# Reading a Nanobody Interface, One Substitution at a Time

Our target is the DbpA RNA binding domain-containing protein from unclassified Oleiphilus, and our binder is a nanobody, a single antibody domain that reaches its partner mainly through three loops, CDR1, CDR2 and CDR3. Everything here, the shapes and the binding effects alike, comes from computation; nothing was measured at the bench. Residues are numbered straight along each chain as shown, not by an antibody scheme.

Target sequence: AKGDYPQADWVSIEVSGGKRDKVRPGDLLGALTAKGGLDGSDVGKIRIVPNASFVAVKADLARKALNMLNEGNIKGRKFRARKLK

Starting nanobody: EVQLVESGGGLVQPGGSLRLSCTASGMTSKIAGMGWYRQAPGNQRELAATIYVGDTTEYADSVKGRFTISRDKNTVYLQMNSLKPEDTAVYYCHLLLPPISDPGNEYWGQGTQVTVSS

A model of the two together, with the target as the first chain:
Amino acid sequence: AKGDYPQADWVSIEVSGGKRDKVRPGDLLGALTAKGGLDGSDVGKIRIVPNASFVAVKADLARKALNMLNEGNIKGRKFRARKLK
Amino acid sequence: EVQLVESGGGLVQPGGSLRLSCTASGMTSKIAGMGWYRQAPGNQRELAATIYVGDTTEYADSVKGRFTISRDKNTVYLQMNSLKPEDTAVYYCHLLLPPISDPGNEYWGQGTQVTVSS
């Protein structure tokens, strides 16, 4: 069936902080790769816009990535992360 | 011990080009990011360009379209085209190792002078 073909091995996660919060790609990578988290190779393209950020992660690591982002600190602050469809 | 070796600075006329390089050695972990920050006299050090694992690039607005960052293994390059007097600064190589949140995993080069003047 067509549903058995992977369309993408990556998913996008939205974080509720962006350029206005001084969030940068390294901050997102730091949160994701903290102890027990993802490897850097499991993180793809990052896009920072004024009020939000978007990070690609490998699909099978999406739940772990959400945990790292929601439970960790970014710039010493808490931001909400959610998976996009 | 982590070492950063920079090269490629110098004096160039407006409109000219320079290519900076920086080679990192002595790391015990994979590189999470490498790039360049610059500091002009009387100013704070500011980002020029960074390339991260996963191929995300980040540029200061003032250099977009003129500077291109790239990395080959442990060496980062900054191709600087259409140089302007306001690009005059000391350019510092910057290295990030994982975990990035650990303050001991950020390293800086000694800096190389870039001067753009008639």

How does the starting design sit? In the model, CDR2 does much of the work. The binder's Y52 lies against the target's P25, G26 and L29, while V53 rests on G40. T56 packs against P25 and I46, and its side chain hydrogen-bonds to the backbone of I46. E58 forms a salt bridge with the target's R24, and Y37, from the framework, adds a hydrogen bond to the same arginine. From CDR3, I100 covers L29 and G30. One feature looks awkward: the binder's K64 sits near the target's K19, positive beside positive.

So the surface offers a greasy patch around P25 and L29, a positive charge at R24, and a strand stretch from G44 to I46. Each round below tests one substitution against the baseline, the best design so far.

## CDR1 and the tip of CDR3

We begin in CDR1, at the binder's A32, which has no steady contact with the target. Could A32->G strengthen the nanobody's hold on the target?

Result: Yes, stronger binding is predicted, by a plain margin, and G32 enters the baseline. The new glycine only grazes the target's L29. That is too little contact to explain the gain, so we leave the cause open.

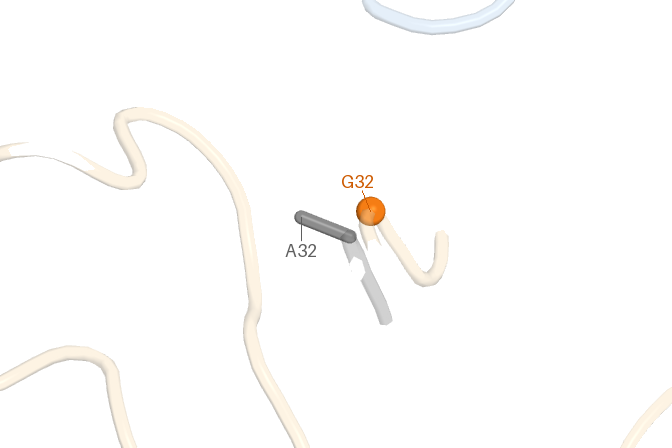
Close-up of A32->G, old side chain gray and new one orange; target residues would be blue, but none is close enough to be drawn. Only one of the repeated predictions is pictured each time, with dashes for its possible hydrogen bonds; the discussion ignores those that don't recur across predictions.

Now CDR3, where the binder's P99 packs against the target's A34. I'm planning to introduce P99->S. What happens to binding?

Result: Binding is predicted to decrease, by a large margin, and the baseline keeps P99. The model finds no trustworthy placement for the variant, so there are no new contacts to read. Serine lacks proline's rigid ring, and a looser loop may be part of the trouble.

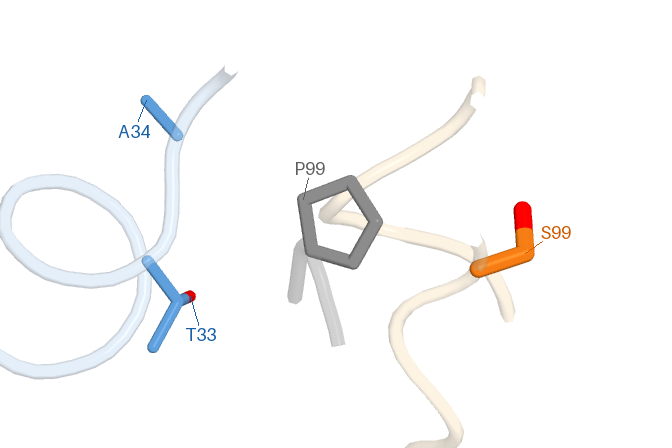
Close-up of P99->S, the variant laid onto the earlier design's pose, with the target's T33 and A34.

## CDR2, with a look across to CDR3

The binder's E58 holds the target's R24 in a salt bridge. What's the binding verdict on E58->L?

Result: Unfavorable: much weaker binding is expected, and E58 stays. No dependable pose emerges for the variant. Leucine carries no charge, so it cannot answer the arginine, which probably matters here.

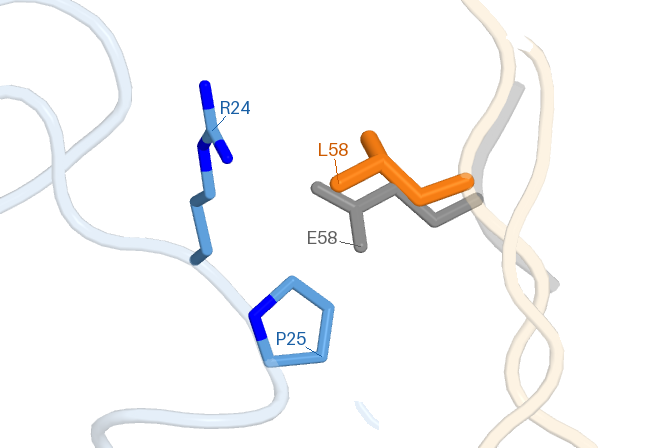
Close-up of E58->L, with the target's R24 and P25.

Two positions earlier sits the binder's T56, packed on the target's P25 and I46 and hydrogen-bonded to the backbone of I46. Could T56->K improve the predicted affinity?

Result: No, a severe loss of binding is predicted, and the baseline is unchanged. The modelled complex loses its definition. A long, charged lysine is a poor stand-in for a compact threonine, which may be why.

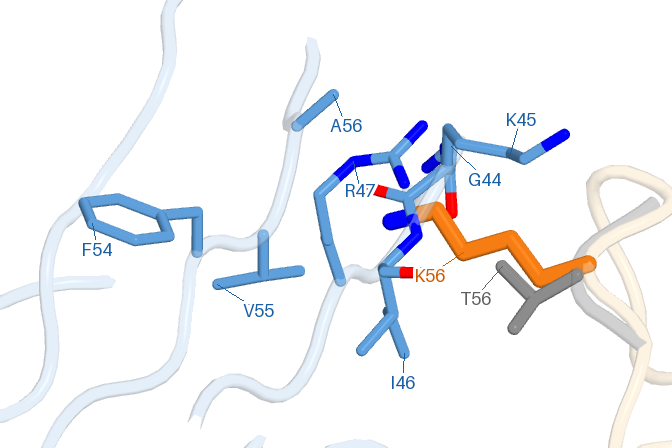
Close-up of T56->K, the variant laid onto the earlier design's pose, with the target's G44, K45, I46, R47, F54, V55 and A56.

Across in CDR3, the binder's I100 packs on the target's L29. I'm planning to introduce I100->S. What happens to binding?

Result: Binding is predicted to stay put, and the baseline retains I100. The contacts, however, are rearranged. S100 packs on the target's T33 and hydrogen-bonds to its backbone, through both its own backbone and its side chain. P99 now packs on G30, while Y52 loses L29. Perhaps the new polar contacts roughly pay for the lost greasy ones.

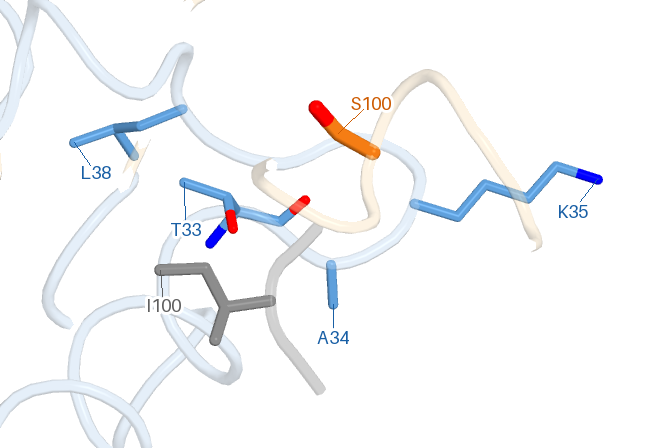
Close-up of I100->S, the old binder laid onto the new pose, with the target's T33, A34, K35 and L38.

Back in CDR2, the binder's G54 lightly brushes the target's V43, G44 and K45. What's the binding verdict on G54->S?

Result: Unfavorable: far weaker binding is predicted, and G54 remains. The variant has no pose we can rely on. Serine adds both bulk and a polar group at a close approach, and either could be at fault.

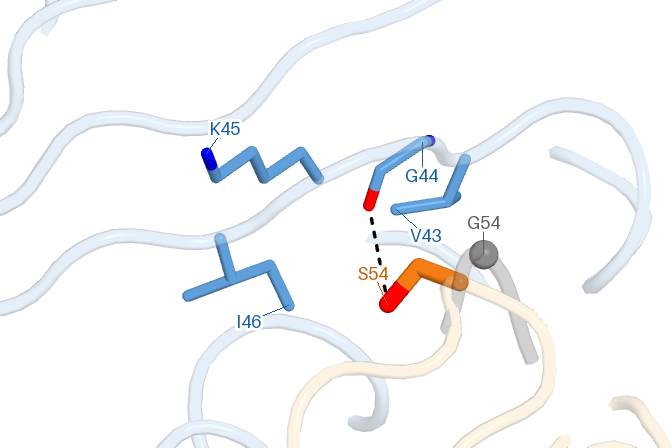
Close-up of G54->S, with the target's V43, G44, K45 and I46.

Return to the salt bridge between the binder's E58 and the target's R24. Aspartate keeps the negative charge but is shorter. Could E58->D bind more tightly?

Result: No, weaker binding is predicted, by a wide margin, so E58 stays. Again the model cannot place the complex with confidence. Charge alone does not seem to be enough; the shorter side chain may fail to reach R24 properly.

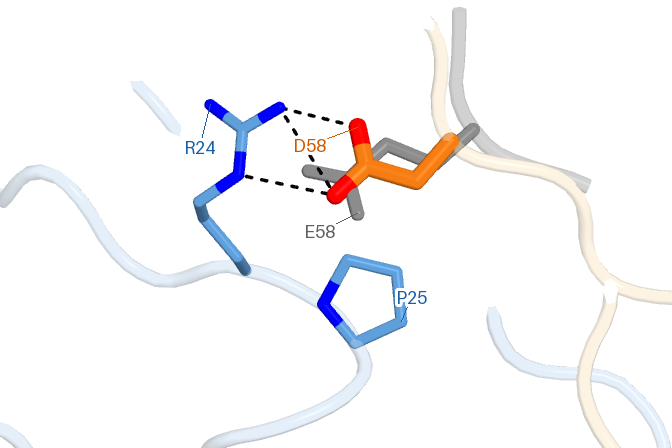
Close-up of E58->D, with the target's R24 and P25.

Next to G54 is the binder's D55, which makes only a glancing contact with the target's K45. I'm planning to introduce D55->V. What happens to binding?

Result: Binding is predicted to decrease, greatly, and the baseline stands. The variant's pose is too uncertain to interpret. Valine removes a negative charge close to a lysine, a plausible loss even where contact is slight.

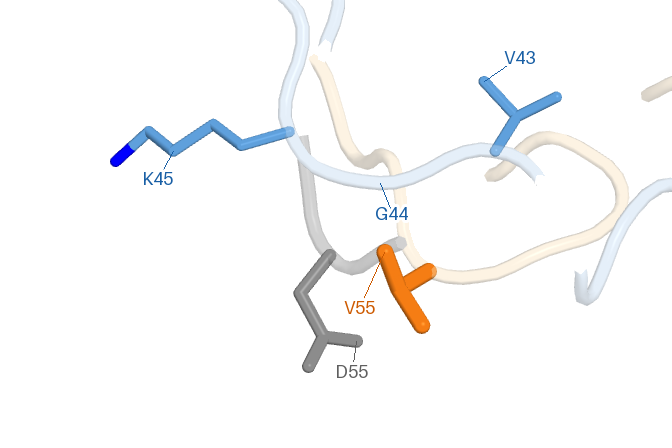
Close-up of D55->V, with the target's V43, G44 and K45.

We have seen serine at position 54. The baseline still has glycine there, lightly touching the target's V43, G44 and K45. What's the binding verdict on G54->A?

Result: Favorable: much stronger binding is predicted, and A54 joins G32 in the baseline. The alanine packs on the target's G44, though Y52 gives up its contact with L29. A single small, nonpolar methyl group seems to suit this spot, but one modest contact hardly accounts for so large a gain.

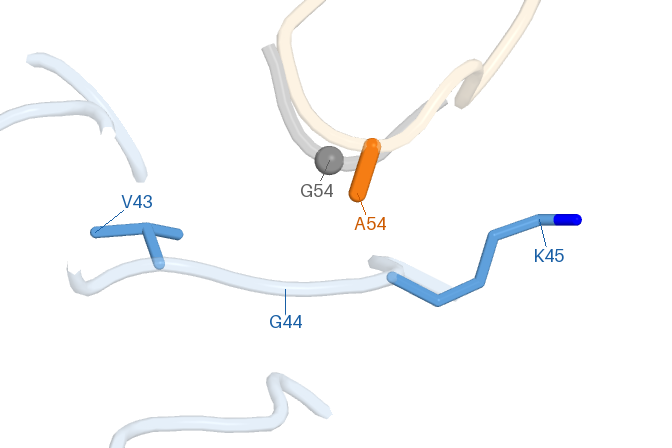
Close-up of G54->A, with the target's V43, G44 and K45.

In this new baseline, the binder's E58 packs on the target's R24 and P25 and keeps its salt bridge to R24. Could E58->I raise the predicted affinity?

Result: No, much weaker binding is predicted, and E58 is kept. The model offers no settled pose. Like leucine, isoleucine is uncharged and would leave the arginine without its partner, a probable part of the loss.

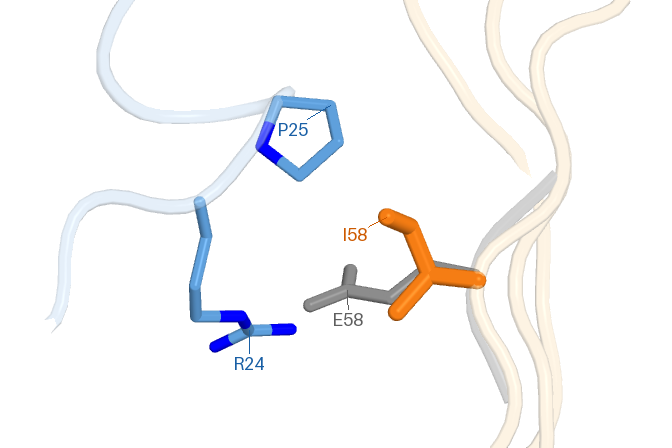
Close-up of E58->I, the variant laid onto the earlier design's pose, with the target's R24 and P25.

## CDR3 over the helices, and the R24 corner

The binder's P98 packs on the target's T33. I'm planning to introduce P98->F. What happens to binding?

Result: Binding is predicted to increase, plainly, and F98 is carried forward with G32 and A54. The phenylalanine covers the target's L29 and G40 as well as T33, and Y52 regains its packing on L29. A larger aromatic surface over this greasy patch is the likely benefit.

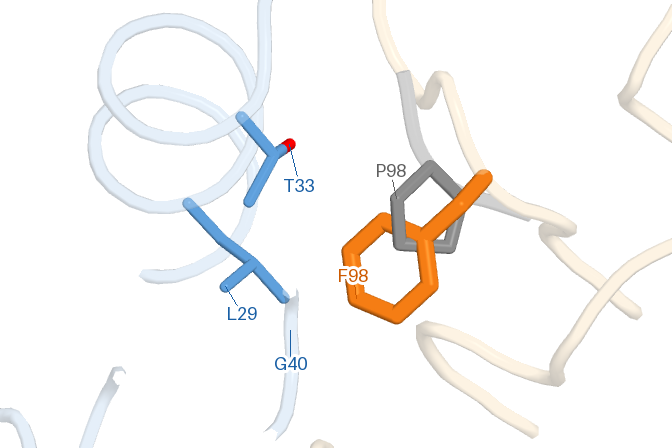
Close-up of P98->F, with the target's L29, T33 and G40.

Close by in the loop, the binder's I100 packs on the target's L29 and G30. What's the binding verdict on I100->Y?

Result: Unfavorable: weaker binding is predicted, by a plain but not extreme margin, and I100 stays. Yet the contacts look richer: Y100 packs on G26, L29 and G30, and the binder's K30 gains a salt bridge to the target's D39. The contacts do not explain the loss, a useful warning against simply counting them.

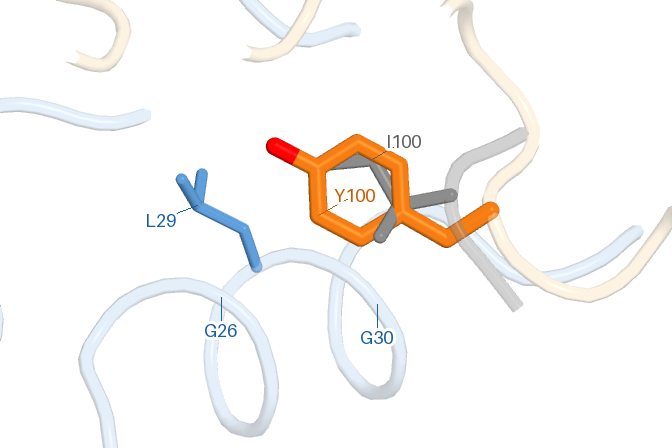
Close-up of I100->Y, with the target's G26, L29 and G30.

The binder's P99 now only skims the target's T33. Could P99->L give a better binder?

Result: No, a sharp drop in binding is predicted, and P99 remains. L99 skims T33 just as its predecessor did, so contacts cannot tell us why. As with serine, the loss of proline's stiffening ring is a reasonable suspect.

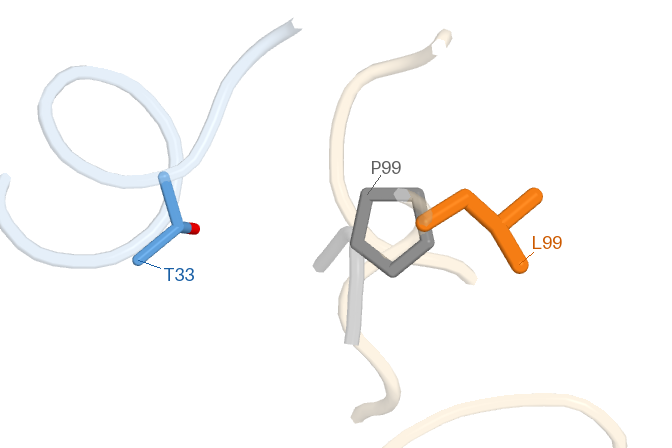
Close-up of P99->L, with the target's T33.

The isoleucine question can now be asked again with F98 in place. The binder's E58 still packs on the target's R24 and P25 and forms its salt bridge. I'm planning to introduce E58->I. What happens to binding?

Result: Binding is again predicted to decrease greatly, and E58 is retained. This time we can see a pose: I58 packs on R24, but the salt bridge is gone, and so is Y37's hydrogen bond to that arginine. Greasy contact appears to be no substitute for charge.

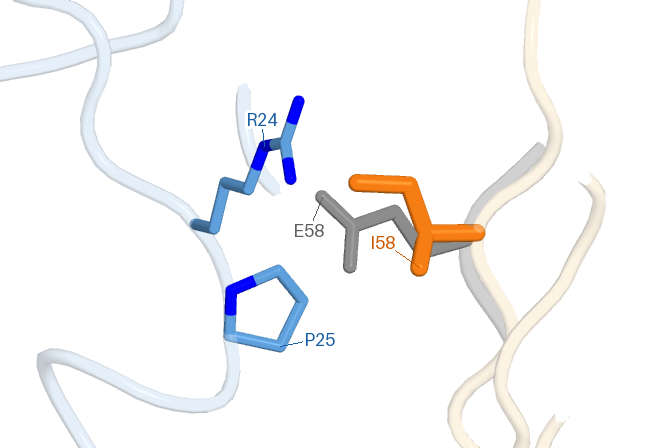
Close-up of E58->I, with the target's R24 and P25.

Once more to the binder's P99 and its faint touch on the target's T33. What's the binding verdict on P99->T?

Result: Unfavorable: much weaker binding is predicted, and the baseline holds. T99 touches T33 just as faintly. K30 gains a salt bridge to the target's D39, while I100 loses L29. Threonine, too, lacks the proline ring, which fits the earlier losses here without proving the cause.

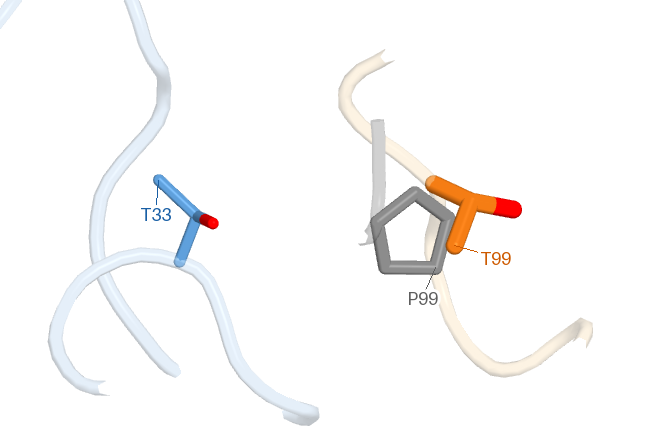
Close-up of P99->T, with the target's T33.

The binder's F98 spreads over the target's L29, T33 and G40. Could F98->H strengthen the interaction?

Result: No, binding is predicted to stay level, and the baseline keeps F98. H98 packs on the same three residues, while I100 adds contact with G26 and S101 with G30. Both side chains are aromatic rings, which may be why the exchange costs so little.

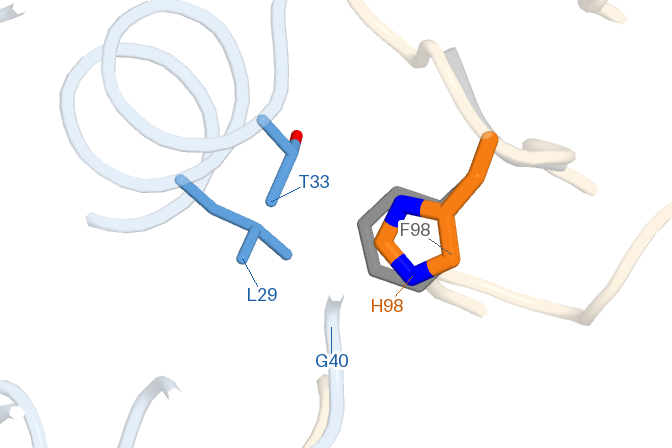
Close-up of F98->H, with the target's L29, T33 and G40.

Over in CDR2, the binder's Y52 lies across the target's P25, G26 and L29. I'm planning to introduce Y52->R. What happens to binding?

Result: Binding is predicted to decrease, by a large margin, and Y52 stays. The variant has no convincing pose. Arginine trades an aromatic ring for a positive charge, on a surface that already has R24 close by, which may be the problem.

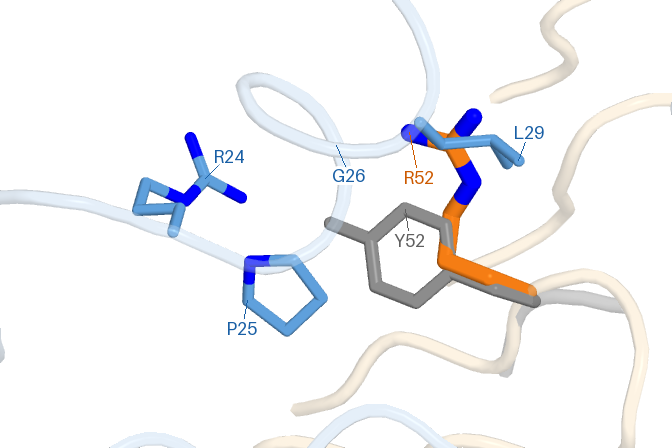
Close-up of Y52->R, the variant laid onto the earlier design's pose, with the target's R24, P25, G26 and L29.

## What this target wants from a binder

The overall best is therefore the baseline carrying A32->G, G54->A and P98->F, predicted to bind far better than the start.

Final nanobody: EVQLVESGGGLVQPGGSLRLSCTASGMTSKIGGMGWYRQAPGNQRELAATIYVADTTEYADSVKGRFTISRDKNTVYLQMNSLKPEDTAVYYCHLLLFPISDPGNEYWGQGTQVTVSS

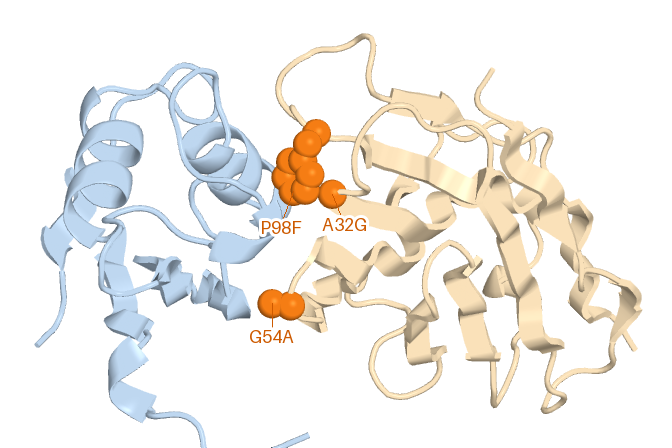
The whole final complex, target pale blue and binder pale orange, with the side chains that differ from the start as orange spheres.

What do the predictions favor? At position 58, a glutamate facing the target's R24: leucine and isoleucine lose the charge, aspartate loses length, and all are predicted to do badly. At 52, they favor a tyrosine over P25, G26 and L29, and not an arginine. At 56, they favor a compact threonine that can hydrogen-bond to the backbone of I46, and not a lysine.

Near the target's G44, the predictions want position 54 tiny and nonpolar: alanine is preferred to glycine, and serine fares poorly. D55 looks worth keeping near K45. At 98, an aromatic ring over L29, T33 and G40 is favored, with phenylalanine and histidine about equal.

Position 99 appears to call for proline; serine, leucine and threonine all score as far weaker, for reasons the contacts leave unclear. Position 100 seems more forgiving, since serine matches isoleucine, but tyrosine is predicted to be worse. Glycine at 32 is favored without an evident cause.

Finally, be wary of tallying contacts. The salt bridge between the binder's K30 and the target's D39 appears in two variants, and both are predicted to bind less well than the baseline.